Side-chain changes in an antibody Fv modelled against a bacterial winged helix-turn-helix protein

A tryptophan projecting from a helix was the most distinctive residue of the site on the target, a bacterial winged helix-turn-helix domain-containing protein. All structures and binding outcomes described here came from computation, and none from experiment.

Target sequence: MLTHIGITAGEIWQYLDQKESATLDELVRNIKKPRELVLMSLGWLSREGHVSVGDEHSNYVARLSSSSHA

Starting Fv: VH: QVQLQQPGAEVVKPGASVRLSCKASGYTSPIQFINWVKQRPGQGLEWIGNIDLLSGKTNHNEKFKSKATLTADTSSSTAYMQLSSLTSDDSAVYYCARYNFKQLAFDYWGQGTTLTVSS VL: DVQMTQSPASLSVSVGETVTITCRASENIKNRLAWYQQKQGKSPQLLVYAASNLAAGVPSRFSGSGSGTQYSLKINSLQSEDFGSYYCQHGKLSSPTFGSGTKLEIK

Co-folded model of the target and the binder:
């Protein structure tokens, strides 16, 4: 499980590095991993300060965090 | 402490292939990209490509895509770069370096391997 | 891929002088700009990240600045240990391209 989360986290980070931001639906479509795994990996990335996740009630929007995350 | 260990030198013949290694230690992050950088004598730094030690996913500089093949052994935390069809233009120092995902920069570098392509 | 145009290619200066090295990106890189110092015969070392943040242990006579497409590294009151080569880099994981370098030599 942790290996799968780590691999998926790396794929999400690289996708956001190229696209600047993405919805959860876009991530699931393009990473081609189960939605639950994408969510767990976003949670880990957010906890570590690599990603910020905005709350749009029908869909989350993720983007890379800066080193000076406010 | 993060360390990247590379062999000091390799000597090979034109037309052969060589596999260079970069062993990472001291990592605690599940996301570990190792970058490869070429430097010819008296010349600047050229980025070749990188690889995720965990997933094996790669990114390449298009210039080097047919020259360099990147692989990884996750169990030994070792990145490999195979250089094919060697010519004198491939004689250089080859560094490996870690990408830091917070600084968005290469924070640790190996000592470099000096590759000499000589008949 | 973003092209990094670095100038000057070389610079001959005396200890105590102030030096400015510039780096121009072919597109806005949003402060994702690193500077590296490479002393003769050594591996490069990270000097500045995110355009203006000094890496650990880097003396305060170094400073990075800039935004958008234009970035600079400044060395105030140059010391003898500062001679060597300097490289800028776009800090993008999928394409972290280097500038061509600046060789800083004793006059």
């Amino acid at each position: 499980m942790l290996t799968h989360i780590g691999i998926t986290a790396g794929e999400i980070w690289q996708y956001l590095d190229q696209k600047e931001s993405a919805t959860l639906d876009e991530l699931v479509r393009n990473i081609k991993k189960p939605r639950e795994l994408v969510l767990m990996s976003l949670g880990w990335l957010s906890r570590e300060g690599h990603v910020s996740v905005g709350d749009e009630h029908s869909n989350y929007v993720a983007r890379l965090s800066s080193s000076s995350h406010a | 402490q993060v360390q990247l260990q590379q062999p000091g030198a390799e000597v090979v013949k034109p037309g052969a292939s060589v596999r260079l290694s970069c062993k990472a230690s001291g990592y605690t992050s599940p996301i570990q990209f190792i970058n490869w950088v070429k430097q010819r004598p008296g010349q600047g730094l050229e980025w070749i490509g990188n690889i995720d030690l965990l997933s094996g996913k790669t990114n390449h500089n298009e210039k080097f895509k047919s020259k360099a093949t990147l692989t990884a052994d996750t169990s030994s935390s070792t990145a490999y770069m195979q250089l094919s069809s060697l010519t004198s233009d491939d004689s250089a120092v080859y560094y490996c370096a870690r990408y830091n995902f917070k600084q968005l920069a290469f924070d640790y570098w190996g000592q470099g391997t000096t590759l000499t392509v000589s008949s | 891929d973003v092209q990094m145009t670095q100038s000057p290619a070389s610079l001959s200066v005396s200890v105590g002088e102030t030096v400015t090295i510039t780096c121009r990106a072919s597109e806005n890189i949003k402060n994702r700009l690193a500077w590296y110092q490479q002393k003769q015969g050594k591996s490069p070392q990270l000097l500045v990240y995110a355009a203006s943040n000094l890496a650990a242990g880097v003396p305060s006579r170094f400073s990075g600045s800039g935004s958008g497409t234009q970035y600079s590294l400044k060395i105030n009151s140059l010391q003898s240990e500062d001679f060597g080569s300097y490289y800028c880099q776009h800090g993008k994981l999928s394409s972290p391209t280097f500038g061509s370098g600046t060789k800083l030599e004793i006059k």

Binder residues are marked HC (heavy chain) or LC (light chain), and unmarked residues belong to the target. Numbering runs sequentially along each chain and follows no antibody scheme.

In the starting model, that tryptophan, Trp13, was surrounded by HC Tyr99, HC Phe101, HC Leu104 and LC Leu93. CDR-H1 and CDR-H2 covered Gly6, Ile7, Ala9, Gly10, Gln14 and Trp44, while CDR-L1 formed salt bridges with Asp17 and Glu20. Each mutant was made from, and compared with, the best design so far, termed the reference. The starting Fv was the first reference.

(1) Histidine in place of HC Tyr99, leucine in place of HC Lys102 and threonine in place of LC Lys30 together appeared to impair predicted binding severely. The original residues had, respectively, packed against Trp13, rested on His50 and formed a salt bridge with Glu20. The mutant gave no reliable bound model, and the loss could not be assigned to any one change.

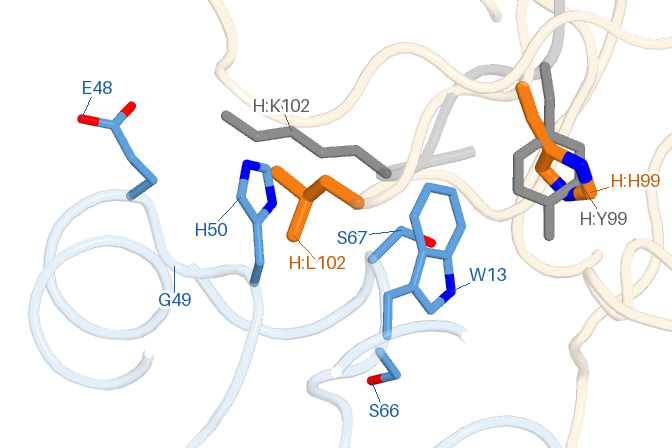
Leucine in place of HC Lys102 and histidine in place of HC Tyr99 near Trp13 and His50, with old side chains gray, new ones orange and target residues blue. The close-ups each come from a single predicted structure, whose polar contacts are dashed; the discussion ignores those that don't recur across predictions.

(2) Asparagine in place of LC Arg32 was likely a major setback for computed binding. The CDR-L1 arginine had formed a salt bridge with Asp17, and without it the Fv could not be placed with confidence. A short, neutral amide presumably supplied neither the reach nor the charge for that pairing.

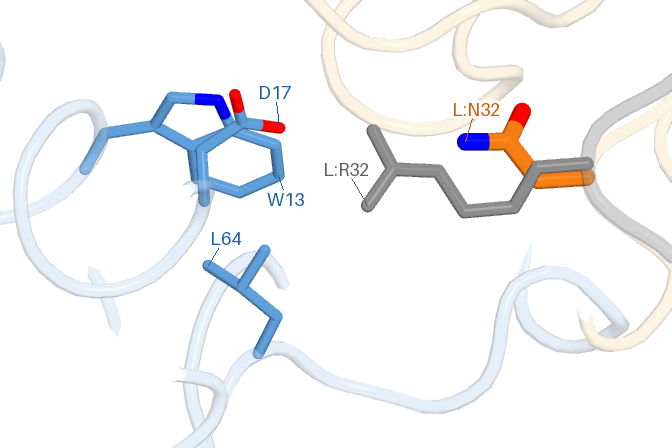
Asparagine in place of LC Arg32, with Trp13, Asp17 and Leu64.

(3) With histidine in place of HC Lys57, glutamate in place of LC Arg32 and tyrosine in place of LC Lys92, predicted affinity fell far below the reference. No dependable pose emerged. HC Lys57 had only grazed Gln14, and LC Lys92 had only grazed Asp17 and Gln18. Putting a negative charge where arginine had paired with Asp17 was therefore the leading suspect, though this change was not isolated.

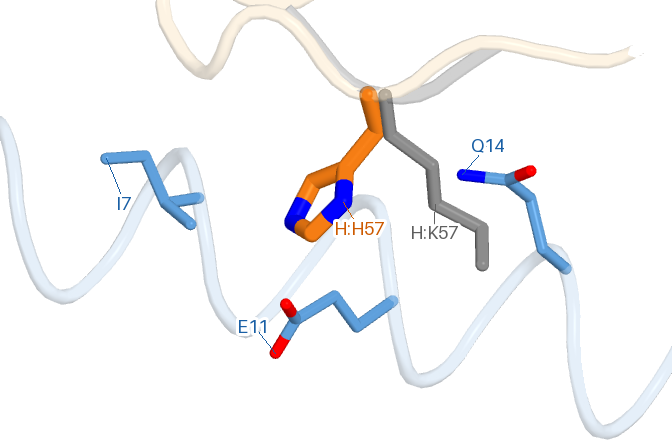
Histidine in place of HC Lys57, laid onto the earlier design's pose, with Ile7, Glu11 and Gln14.

(4) Asparagine in place of HC Lys57 appeared to have essentially no effect on predicted binding. A faint contact with Gln14 gave way to an equally faint one with Glu11, suggesting that this CDR-H2 side chain contributed little. The lysine was retained.

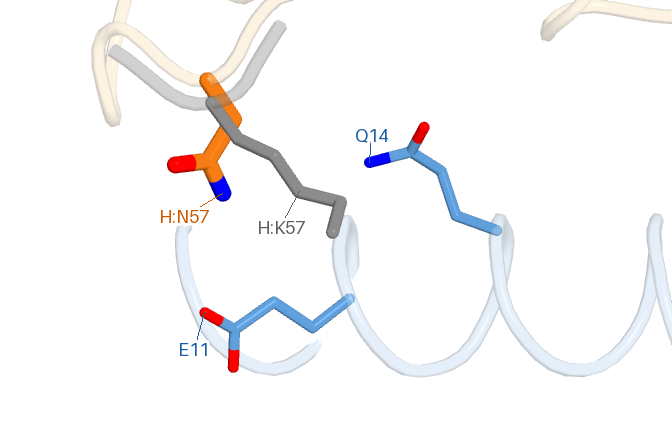
Asparagine in place of HC Lys57, with Glu11 and Gln14.

(5) Proline in place of LC Leu93 was likely a severe setback, as modelled. The CDR-L3 leucine had packed against Trp13 and Gln14 while its backbone hydrogen-bonded to Asp17. Proline lacks a backbone NH and restricts loop shape, so it may have disrupted both roles. The mutant had no trustworthy bound structure.

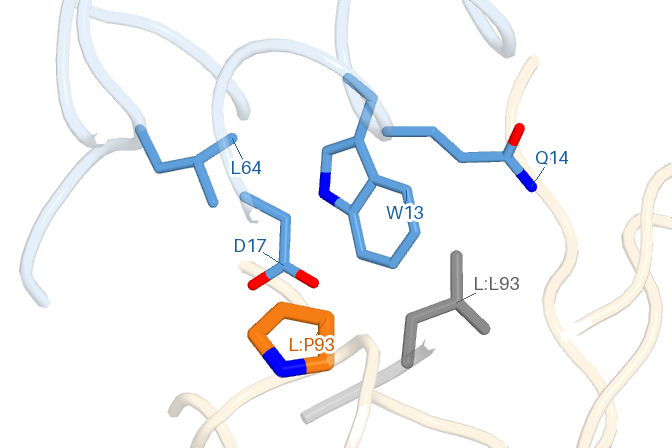
Proline in place of LC Leu93, with Trp13, Gln14 and Asp17.

(6) For alanine in place of HC Ile31, valine in place of HC Phe33 and threonine in place of LC Ser94, predicted affinity declined from the reference. HC Ile31 had covered Ala9, Gly10 and Trp44, and HC Phe33 had lain against Gln14, but neither smaller replacement held a steady contact. The threonine improved on the serine's marginal contacts, packing against Gln18 and bonding to Asp17 through its backbone. The lost CDR-H1 packing apparently outweighed this gain.

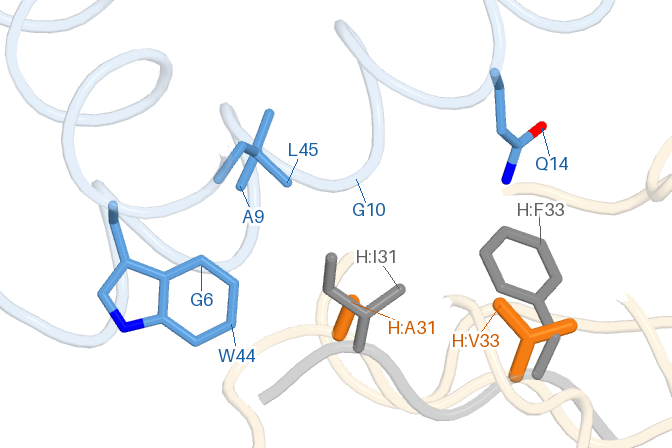
Alanine in place of HC Ile31 and valine in place of HC Phe33, with Ala9, Gly10, Gln14 and Trp44.

(7) Leucine in place of HC Phe101 appeared to improve predicted binding greatly. The phenylalanine had packed only against Trp13, whereas the leucine reached His50 as well. A branched, flexible hydrophobic side chain probably fitted between these rings better than a rigid phenyl group. This mutant became the reference.

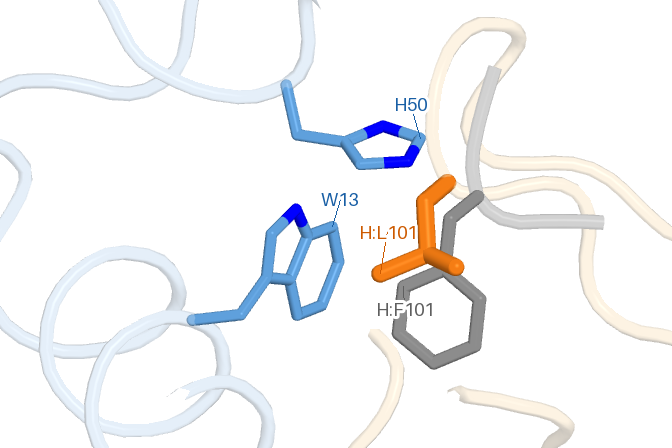
Leucine in place of HC Phe101, with Trp13 and His50.

(8) Tyrosine in place of HC Ser55, valine in place of HC Leu104 and lysine in place of LC Arg32 likely amounted to a large setback in computed binding. HC Ser55 had touched Ile7, HC Leu104 had packed against Trp13 and Ser66, and LC Arg32 had paired with Asp17. The mutant's placement was uncertain despite the conserved positive charge. Crowding at Ile7, thinner cover on Trp13 or loss of arginine's forked hydrogen-bonding group could each have contributed.

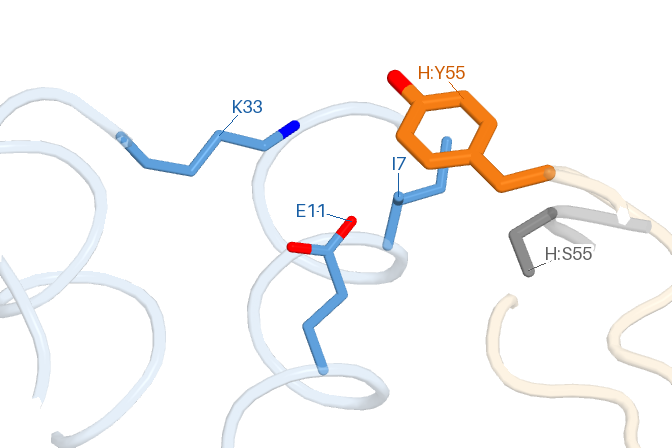
Tyrosine in place of HC Ser55, with Ile7, Glu11 and Lys33.

(9) With glutamine in place of HC Leu101, phenylalanine in place of LC Asn31 and isoleucine in place of LC Leu93, predicted affinity dropped sharply from the reference. No credible complex was obtained. LC Asn31 had made no lasting contact, but both leucines had packed against Trp13. Making one polar and shifting the branch point of the other may have spoiled that packing, although the effects were not separable.

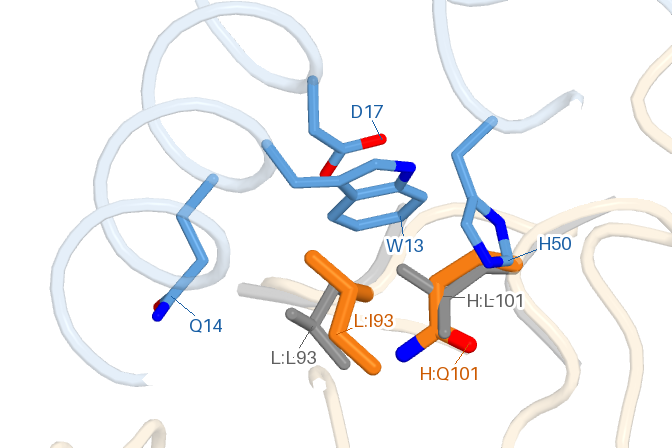
Isoleucine in place of LC Leu93 and glutamine in place of HC Leu101, with Trp13, Gln14, Asp17 and His50.

(10) Arginine in place of LC Lys92 appeared to leave predicted binding about the same. The lysine had brushed Asp17 and Gln18, and the arginine brushed only Asp17, forming no salt bridge. A new hydrogen bond from LC Ser94 to Gln18 brought no evident benefit, and the change was not adopted.

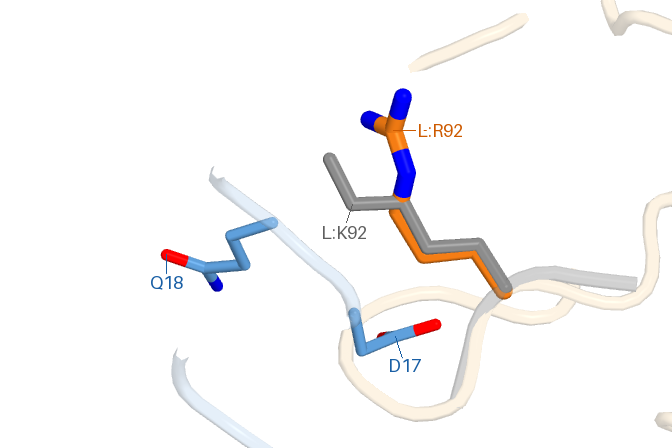
Arginine in place of LC Lys92, with Asp17 and Gln18.

(11) Threonine in place of HC Ser55 was likely a setback for modelled binding. Both residues packed against Ile7. Elsewhere, HC Asn59 lost its hydrogen bond to Gln14 and LC Ser94 gained one to Gln18. The added methyl group may have nudged CDR-H2, but the contacts offered no clear explanation.

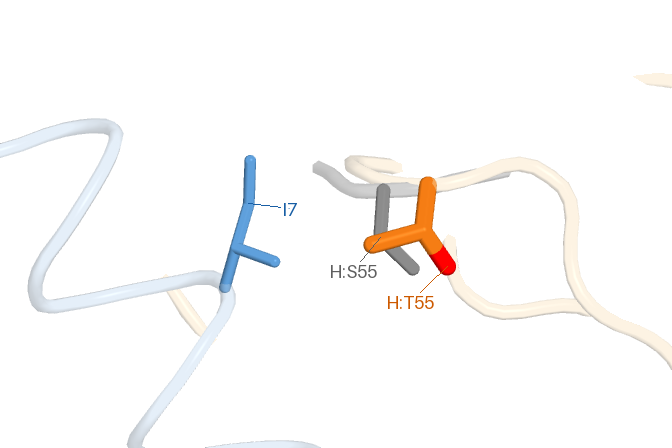
Threonine in place of HC Ser55, with Ile7.

(12) For histidine in place of HC Leu101, predicted affinity lay far below the reference. The histidine still packed against Trp13 and added a hydrogen bond to it through its own backbone, but it lost His50. HC Ile31 also shifted from Ala9 to Trp13, and the HC Asn59 bond to Gln14 disappeared. Like phenylalanine, this flat ring seemed unable to span Trp13 and His50, and its polarity may have been a further cost.

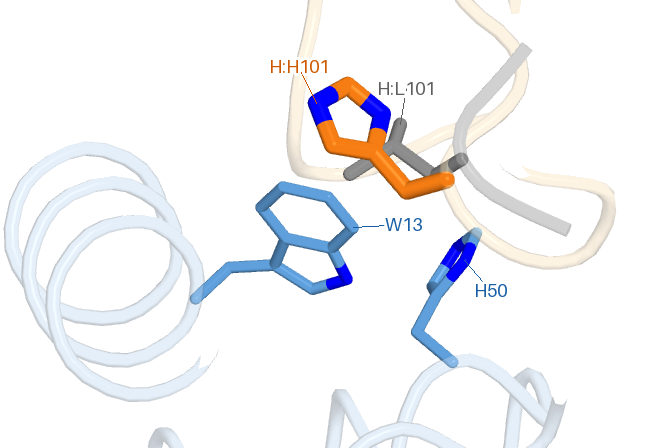
Histidine in place of HC Leu101, with Trp13 and His50.

(13) Glutamine in place of HC Ser55 appeared to impair predicted binding. It kept the Ile7 contact and gained a hydrogen bond to Glu11, while the HC Asn59 bond to Gln14 again gave way to one between LC Ser94 and Gln18. The bond to Glu11 may have been too weak to repay the cost of accommodating a longer side chain.

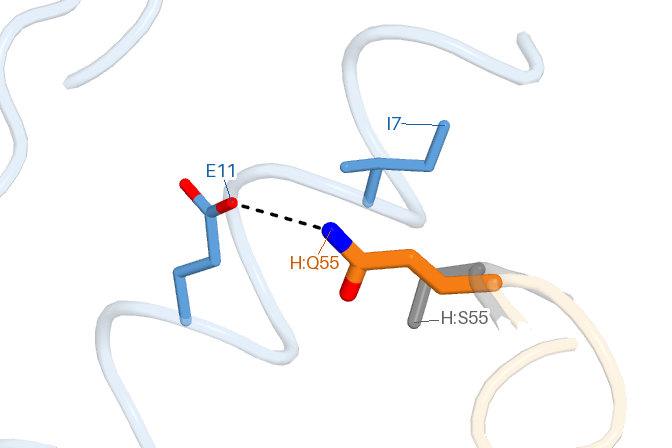
Glutamine in place of HC Ser55, with Ile7 and Glu11.

(14) Isoleucine in place of HC Leu54 was likely a step backward in computed binding. The leucine had packed over Gly6 and Ile7, whereas its isomer merely skimmed Thr3. HC Lys57 settled against Gln14 as HC Asn59 lost its bond there. Branching nearer the backbone probably prevented the side chain from lying against the helix at Gly6.

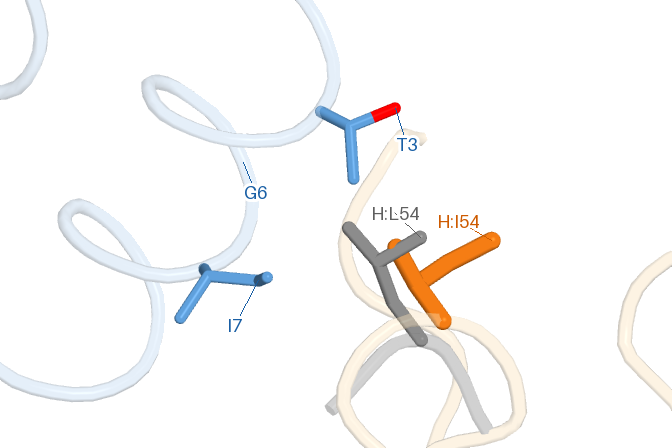
Isoleucine in place of HC Leu54, with Thr3, Gly6 and Ile7.

(15) With leucine in place of HC Phe33, alanine in place of HC Ser55 and isoleucine in place of LC Lys92, predicted affinity declined from the reference. The alanine still met Ile7, and the isoleucine remained marginal at Asp17 and Gln18. The leucine largely lost the ring's packing against Gln14, although HC Lys57 gained contact there. As in mutant 6, removal of the ring was a plausible but unisolated cause.

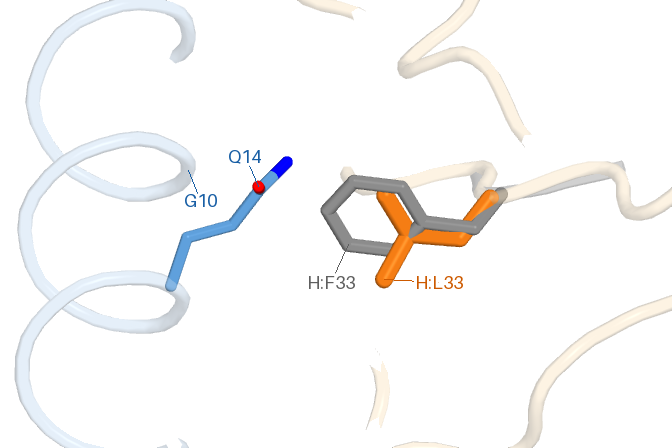
Leucine in place of HC Phe33, with Gly10 and Gln14.

(16) Phenylalanine in place of HC Asp52 appeared to improve predicted binding. The aspartate had scarcely reached Gly10, whereas the ring packed against both Gly10 and Ile7. Glycine leaves the helix backbone uncovered, which probably suited a flat nonpolar group better than a carboxylate. Here too the HC Asn59 bond to Gln14 was exchanged for the LC Ser94 bond to Gln18, so that exchange alone was unlikely to explain mutants 11 and 13. This mutant became the reference.

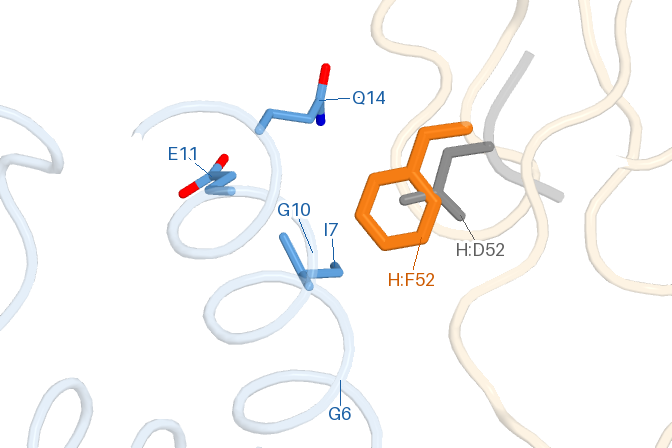
Phenylalanine in place of HC Asp52, with Gly6, Ile7 and Gly10.

(17) Lysine in place of LC Leu93 was likely a major setback, according to the predictions. It preserved packing against Trp13 and Gln14 and added a hydrogen bond to Gln14, but the backbone bond to Asp17 was lost. That loss, together with a charge beside the nonpolar face of Trp13, probably outweighed the new bond.

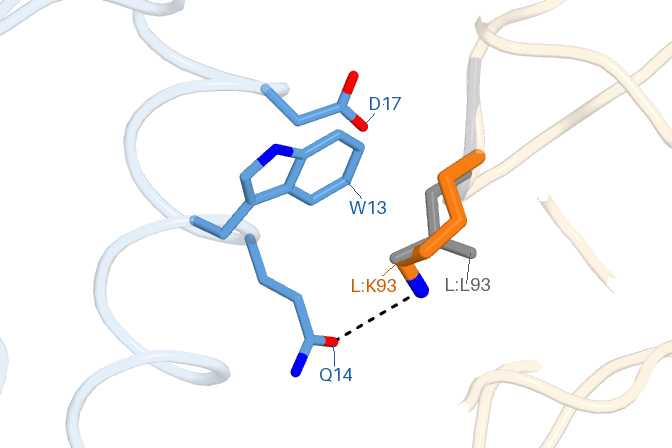
Lysine in place of LC Leu93, with Trp13, Gln14 and Asp17.

(18) With leucine in place of HC Pro30, valine in place of HC Ile31 and histidine in place of HC Leu104, predicted affinity improved over the reference. The leucine kept the proline's contacts with Gly6 and Trp44, and the valine, unlike the earlier alanine, held Ala9, Gly10 and Trp44. The histidine stayed on Trp13 and exchanged Ser66 for Leu64. Ser67 gained a hydrogen bond from the HC Lys102 backbone and packing from LC Tyr49, while the LC Ser94 backbone bonded to Asp17. This broader interface may explain the gain, which could not be credited to any single change. All three were kept.

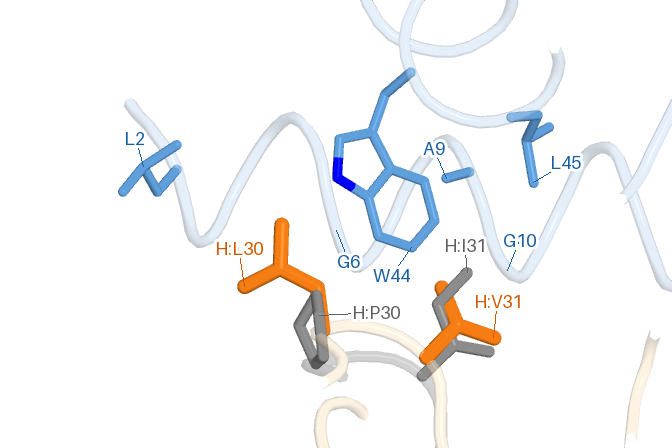
Valine in place of HC Ile31 and leucine in place of HC Pro30, with Gly6, Ala9, Gly10 and Trp44.

Mutant 18 was the best design overall, with a confidently modelled interface and predicted binding far better than that of the starting Fv. It carried HC Leu30, HC Val31, HC Phe52, HC Leu101 and HC His104, and its light chain was unchanged.

Final Fv: VH: QVQLQQPGAEVVKPGASVRLSCKASGYTSLVQFINWVKQRPGQGLEWIGNIFLLSGKTNHNEKFKSKATLTADTSSSTAYMQLSSLTSDDSAVYYCARYNLKQHAFDYWGQGTTLTVSS VL: DVQMTQSPASLSVSVGETVTITCRASENIKNRLAWYQQKQGKSPQLLVYAASNLAAGVPSRFSGSGSGTQYSLKINSLQSEDFGSYYCQHGKLSSPTFGSGTKLEIK

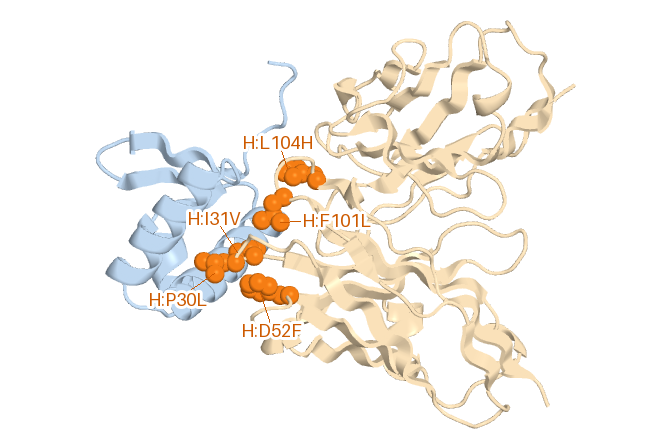
The whole final complex, with the target pale blue, the binder pale orange and side chains that differ from the start as orange spheres.

Taken together, the predictions favored close, largely nonpolar packing around Trp13. Leucine was preferred at HC 101, where it also reached His50, and at LC 93, where the backbone bonded to Asp17. HC Tyr99 and HC His104 completed this cluster, though neither position was tested alone. The surface formed by Gly6, Ile7, Ala9, Gly10 and Trp44 suited well-fitted hydrophobic groups: phenylalanine at HC 52, leucine at HC 54 and, less certainly, leucine at HC 30 and valine at HC 31. Serine was best retained at HC 55, as was the ring at HC 33 against Gln14. On the acidic flank, the models favored arginine at LC 32 opposite Asp17, with LC Lys30 retained opposite Glu20. HC 57 and LC 92 each tolerated another polar residue without gain.

The predictions argued against replacing LC Arg32, flat rings at HC 101, proline or lysine at LC 93, branching near the backbone at HC 54, larger residues at HC 55 and trimming CDR-H1 until it lost contact. Added hydrogen bonds did not compensate when existing packing or the backbone bond to Asp17 was given up.